# Side-chain swaps in a minibinder against BolA

The starting design was a 92-residue helical minibinder that laid its third and fourth helices, and the loop between them, against the cell division protein BolA. Nothing was tested at the bench: the structures and all changes in binding came from computation.

Target sequence: MTSEEIEQLVQDSLDLAEVRVSLEGGHASVIAVSERFADMSRVKKQQLVYGPLKPMITSGELHAVSIKTYTPVEWQRQKKLGMLS

Starting binder: MSKPSPKKLEKKIIKSLEKIKKSKLSASEKVKLLREKIKKFKNKKERAKDFFSQVEELLEEDDEEDPESVFDLLYQRIMDFFKARKKNDKKQ

On binder helix 3, D50 and Q54 hydrogen-bonded to the target's strand residues H27 and S66, while L58 and E61 rested against target Q46 and R42. The binder's loop residue E65 met target S41, R42 and V43. Helix 4 followed BolA's helical surface from target V43 to I57, using binder L73, R77, D80 and A84.

Each step was compared with the parent, the best design up to that point. All swaps were in the binder, and residues below are the binder's unless marked as target or BolA.

## Step 1: Q54F and R77W

Aromatic rings replaced Q54, which hydrogen-bonded to target S66, and R77, which bonded to target Q46 and lay against target Y50. Predicted binding was reduced, and the parent was kept. The variant could not be placed reliably on BolA. Added bulk may have been responsible, but neither swap was isolated.

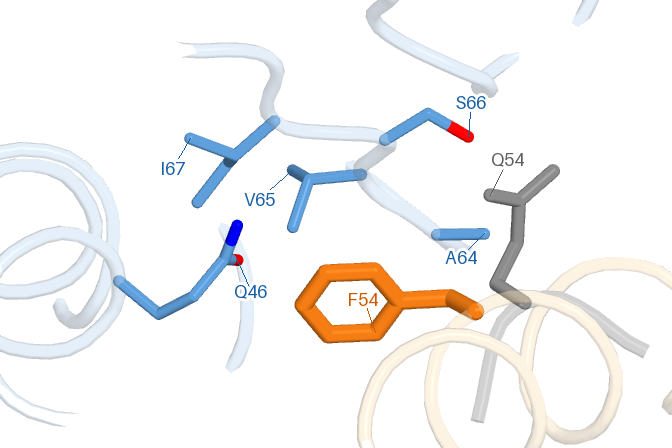
Q54F near target Q46 and A64 to I67, with the old side chain gray, the new one orange and target residues blue. In every panel, a dashed line is a polar contact in that particular model; the description keeps to bonds found in a majority of the models.

## Step 2: L73I and F81W

On helix 4, L73 sat against target V43, Q46 and Q47, and F81 grazed target H63. The pair was predicted to be tolerated, with no gain to carry forward. I73 lost target Q46, and W81 still only brushed target H63. Elsewhere, E65 lost its bonds to the target backbone, perhaps offset by new packing from L58 and D80.

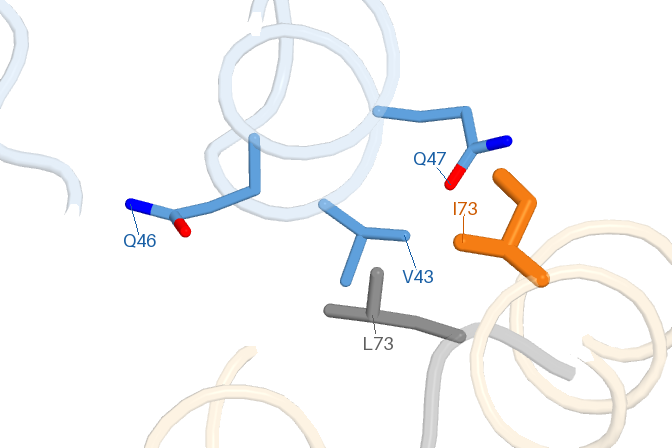
L73I beside target V43, Q46 and Q47.

## Step 3: E61K

This swap reversed the charge of a helix 3 residue lying against target R42. Predicted binding was unchanged, so the parent stayed. Lysine kept the same contact, suggesting that charge at this position mattered little in the starting pose.

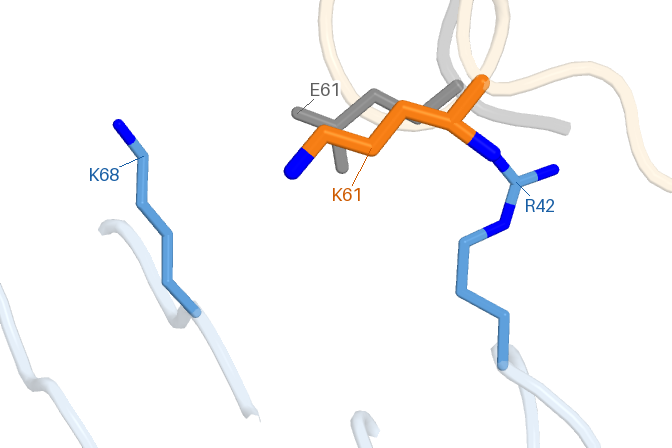
E61K with target R42 and K68.

## Step 4: E65L and D80N

Two acidic side chains were replaced. E65 had hydrogen-bonded to target S41 and the backbone of target R42 and V43, while D80 had bonded to target Y50 and formed a salt bridge with target K54. The modelled interface deteriorated sharply, and both swaps were dropped. No dependable pose emerged. Removing both carboxylates may have left the binder poorly anchored, though their separate contributions were unknown.

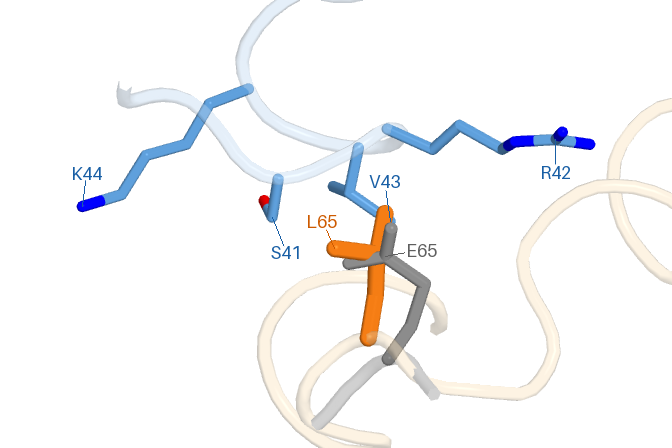
E65L, laid onto the parent's pose, with target S41, R42, V43 and K44.

## Step 5: E65Y and A84R

Tyrosine took the place of E65 beside target S41 to V43, and arginine replaced the small A84, which touched target I57 from helix 4. The combination was predicted to be damaging and was discarded. Its position on BolA was too uncertain to assign contacts. Arginine may have crowded a close approach between the chains, but the loop swap could also have contributed.

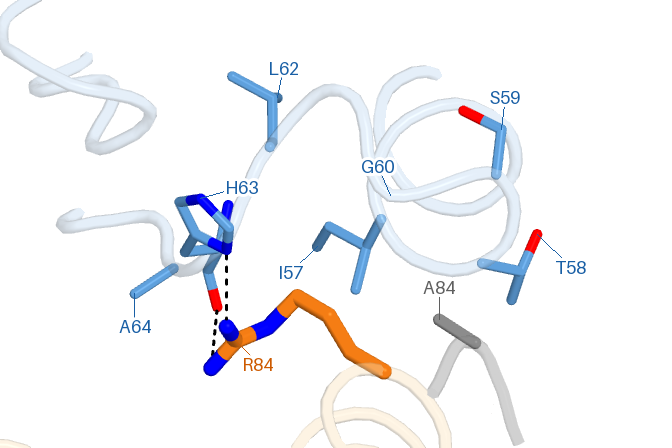
A84R with target I57 to G60 and L62 to A64.

## Step 6: L73Y

The leucine lying against target V43, Q46 and Q47 became tyrosine. The modelled interface improved, and this variant became the parent. Y73 kept those neighbours and also reached target Y50. R77 traded its bond to target Q46 for one to the backbone of target V65, and K83 met target T58. The longer aromatic side chain probably covered this helical surface better than leucine or isoleucine could.

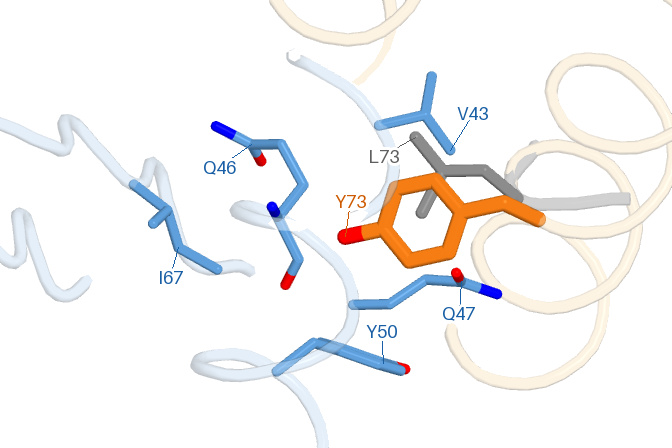
L73Y among target V43, Q46, Q47, Y50 and I67.

## Step 7: D50Y and A84G

In the new parent, D50 had no stable contact with BolA, while A84 still touched target I57. With both swapped, predicted binding was improved, and the pair was carried forward. Binder Y50 lay against target H27, and G84 only skimmed target I57, T58 and G60. The ring may have supplied useful packing on the histidine, or glycine may have eased the fit of helix 4.

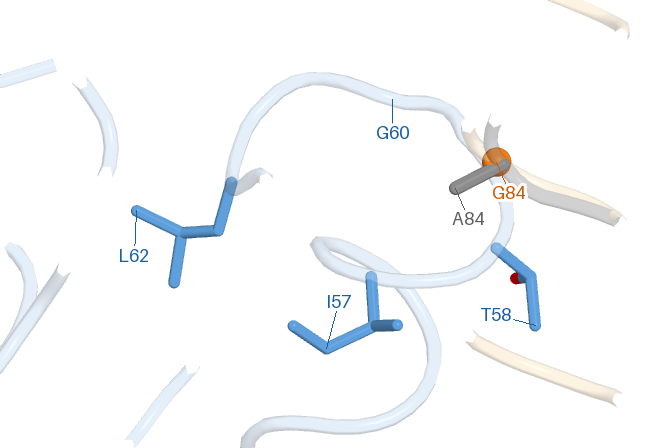
A84G facing target I57, T58, G60 and L62.

## Step 8: L58F and R85E

L58 on helix 3 touched target Q46, whereas R85 on helix 4 had no lasting partner. These swaps were predicted to be advantageous and entered the parent. F58 spread across target R42, V43 and Q46, its backbone hydrogen-bonding to that arginine, and E85 bonded to target H63. D63 gained a salt bridge with target R42 and binder Y50 reached target A64, although Y73 lost target Y50. Both the broader packing and the new polar contact could have helped.

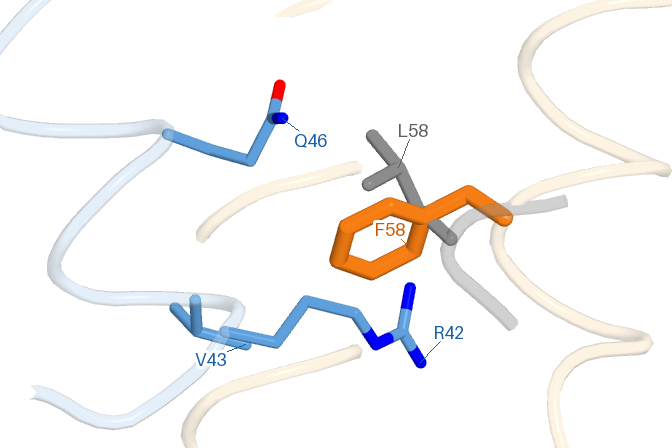
L58F against target R42, V43 and Q46.

## Step 9: N88R

Near the end of helix 4, N88 touched target G60 and hydrogen-bonded to its backbone. Arginine left predicted binding about the same, and the parent was retained. R88 preserved those contacts and added packing and a hydrogen bond with target H63. However, D63 lost its salt bridge to target R42, which may have cancelled any benefit.

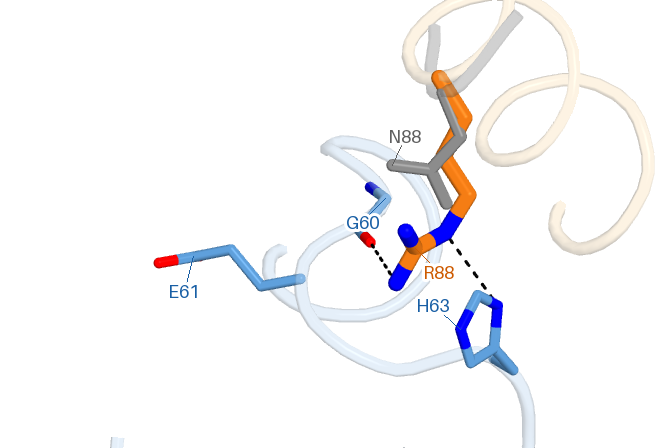
N88R near target G60, E61 and H63.

## Step 10: Q54I and R77M

Nonpolar side chains replaced Q54, bonded to target S66, and R77, which touched target Y50 and bonded to the backbone of target V65. The modelled interface held level, and the variant was set aside. I54 and M77 lay against target S66 and Y50, respectively, without the hydrogen bonds. Packing may have compensated, along with restored contacts from Y73 to target Y50 and from D80 to target K54, the latter a salt bridge.

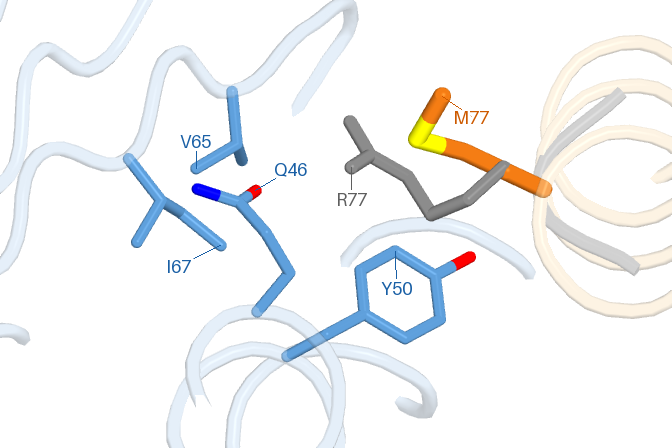
R77M with target Q46, Y50, V65 and I67.

## Step 11: Q54R and E65Y

Q54 again started from its bond to target S66, while E65 touched target R42 and V43 and bonded to their backbone. Predicted binding was essentially unchanged, leaving the parent in place. R54 rested against target S66, and Y65 found no regular partner. The loop's hydrogen bonds thus seemed dispensable in this setting, possibly because the aromatic residues acquired earlier supported the same part of BolA.

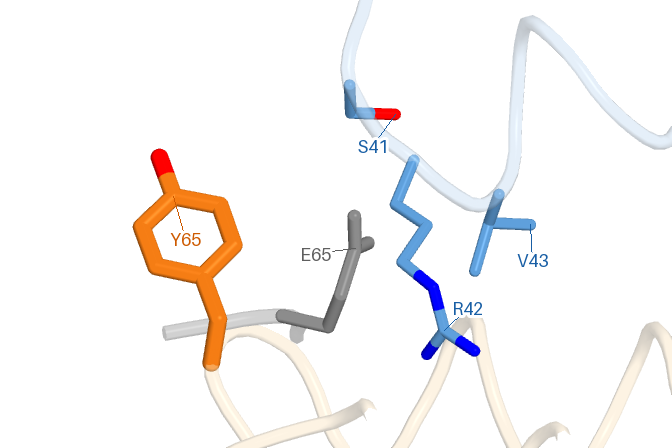
E65Y beside target S41, R42 and V43.

## Step 12: D80W and G84L

D80 hydrogen-bonded to target Y50 and nestled against target Y50, K54 and T58. One helical turn along, G84 lightly contacted target I57, T58 and G60. Enlarging both was predicted to be severely damaging, and neither swap was kept. The binder had no trustworthy placement. Crowding along helix 4 was a plausible cause, as was losing the aspartate's polar interaction.

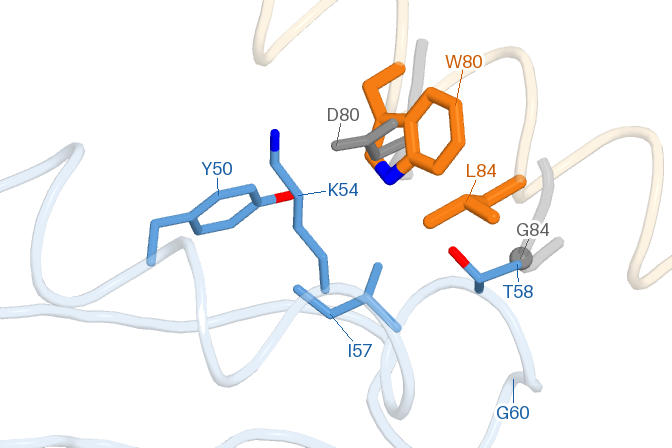
D80W and G84L with target Y50, K54, I57, T58 and G60.

## Step 13: F51Y

This swap added a hydroxyl to the helix 3 phenylalanine that touched target A64. The modelled interface deteriorated, so F51 stayed. Y51 reached target I57 as well as A64, and V70, Y73 and Q76 gained packing. Yet target R42 lost its hydrogen bond with F58, its salt bridge with D63 and its packing with E65. Fitting a polar group into a nonpolar spot may have shifted the binder at the expense of more valuable contacts.

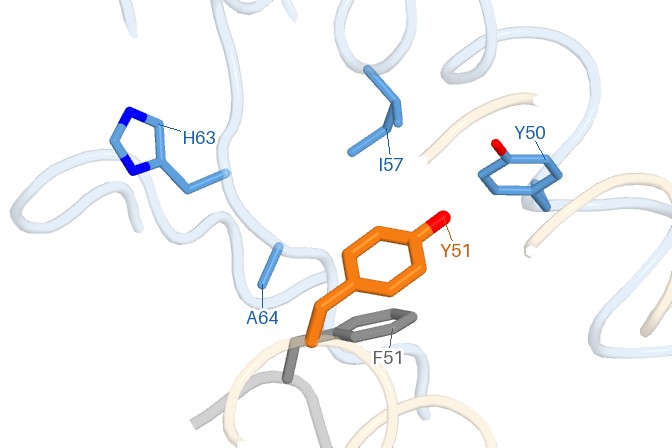
F51Y among target Y50, I57, H63 and A64.

## Step 14: E61D and D80N

E61, by now salt-bridged to target R42, was shortened, and D80, beside target Y50, K54 and T58, was made neutral. Predicted binding was greatly reduced, and the parent stood. D61 no longer held onto BolA, and N80 kept only the hydrogen bond to target Y50. F51, F58 and K83 also lost contacts, while Q54 and E57 gained some. These chemically modest swaps seemed to disturb both helices. Since E61K had been tolerated, suspicion fell more on D80N, although that earlier result came from a different parent.

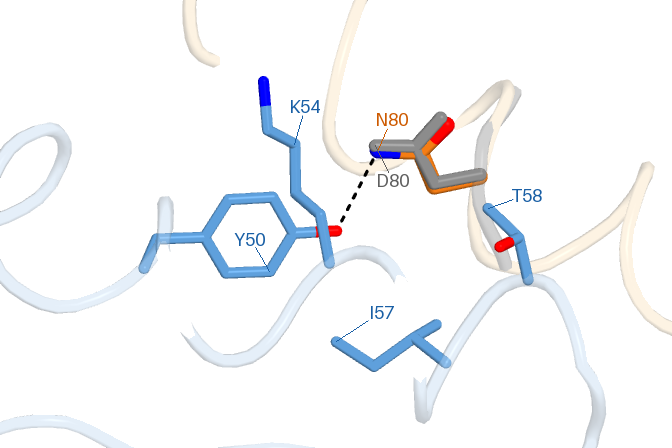
D80N with target Y50, K54, I57 and T58.

## Step 15: Y50S and G84Y

Binder Y50, which covered target H27 and A64, gave up its ring, and G84, at the edge of target I57, T58 and G60, acquired one. The exchange reduced predicted binding and was not adopted. S50 scarcely reached target H27, and Y84 made no persistent contact. E85 lost its bond to target H63 and K87 left target S59, despite polar gains at E65 and D80. Lost packing on the strands, displacement of helix 4, or both could explain the result.

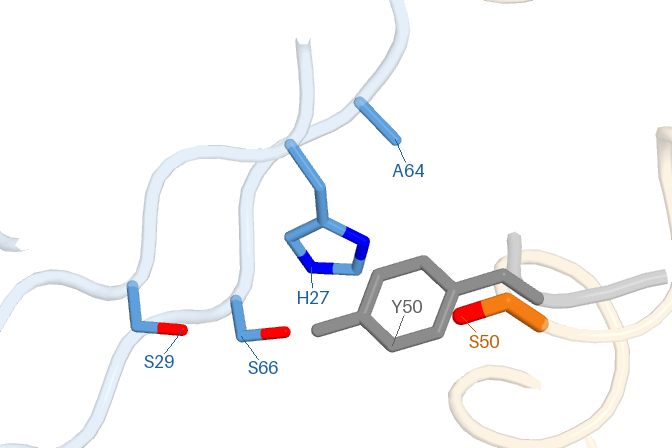
Y50S over target H27, S29, A64 and S66.

## Step 16: Q54I and N88R

Two previously tried swaps were combined, replacing Q54, bonded to target S66, and N88, bonded to the backbone of target G60. Together they improved the modelled interface and became part of the parent. I54 lay against target S66, and R88 against target G60 and H63, so packing replaced hydrogen bonding at both sites. Neither swap had brought a gain in its earlier step, and the contacts did not explain why this pairing did.

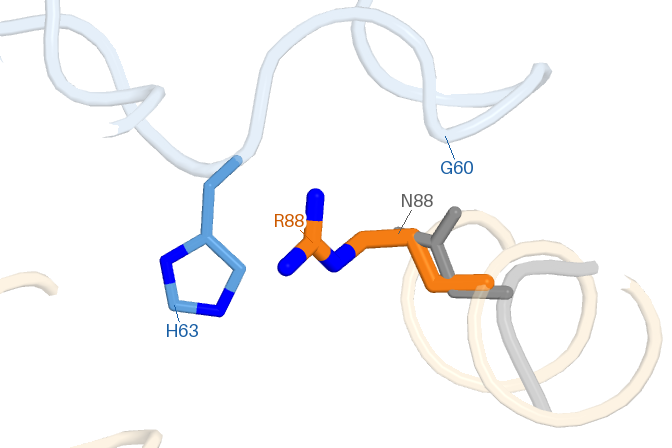
N88R alongside target G60 and H63.

## Step 17: E57S

E57 on helix 3 had no sustained contact with BolA. Serine was predicted to be tolerated but offered no advantage, and the parent remained. S57 was equally unengaged, suggesting that this side chain contributed little to the interface.

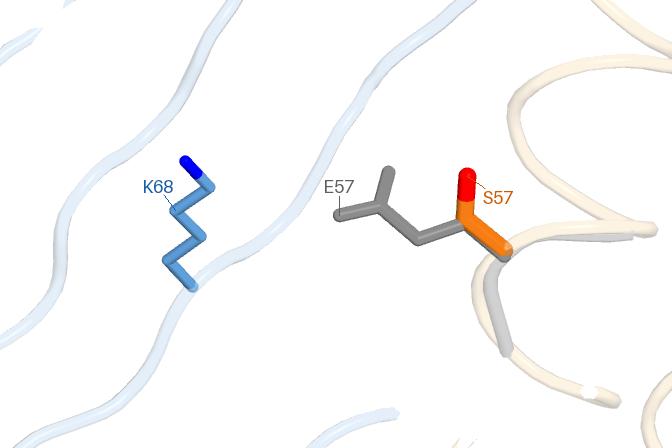
E57S with target K68.

## Step 18: K7I and R47P

K7 on helix 1 did not engage BolA, and R47 on helix 3 only grazed target H63. No appreciable change in predicted binding followed, and the swaps were left out. I7 remained without a partner, while P47 settled against target H63, a contact that apparently added little overall.

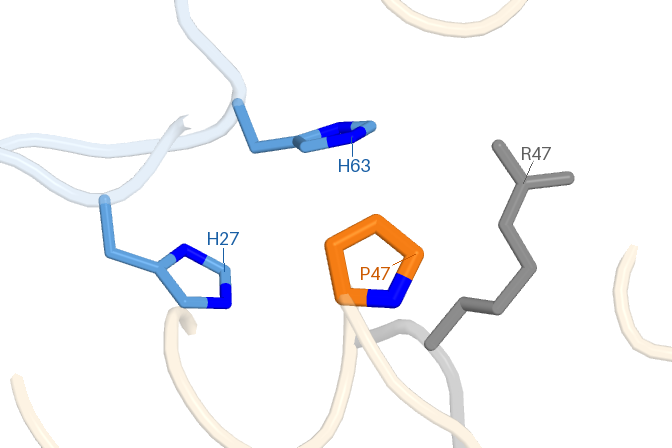
R47P near target H27 and H63.

## The resulting design: D50Y, Q54I, L58F, L73Y, A84G, R85E and N88R

The best design came from step 16 and included the swaps from steps 6, 7 and 8. Its predicted binding was greatly improved over the start, and its interface was modelled with confidence.

Final binder: MSKPSPKKLEKKIIKSLEKIKKSKLSASEKVKLLREKIKKFKNKKERAKYFFSIVEEFLEEDDEEDPESVFDYLYQRIMDFFKGEKKRDKKQ

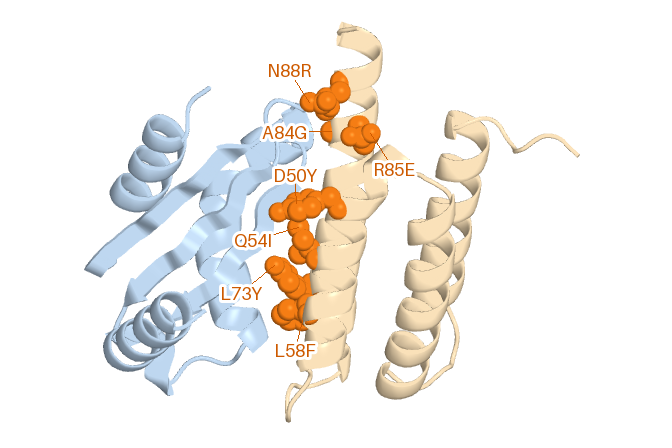
The whole final complex, with BolA pale blue, the binder pale orange and side chains that differ from the start as orange spheres.

## What BolA wants from a binder

The predictions favored aromatic side chains against the BolA helix bearing R42, V43, Q46 and Q47. Tyrosine at binder position 73 had the clearest support, as the only swap to help on its own, and phenylalanine at 58 belonged to a favorable pair. Against the target's strands, the preferred design had tyrosine at 50, phenylalanine at 51 and isoleucine at 54, although position 54 accepted several chemistries.

Polar contacts surrounded this packing. Acidic D62 and D63 paired with target R42, and E65 bonded to the nearby backbone, though it was replaceable in a later parent. On helix 4, the predictions favored keeping aspartate at 80 against target Y50, K54 and T58, a long side chain at 77, and a very small residue at 84, with E85 and R88 meeting target H63.

The predictions argued against adding a hydroxyl at 51, replacing D80 or putting a bulky residue at 84. Every variant lacking D80 fared far worse, and every large side chain at 84 accompanied a decline, but those swaps always came in pairs, so their individual costs remained inferences.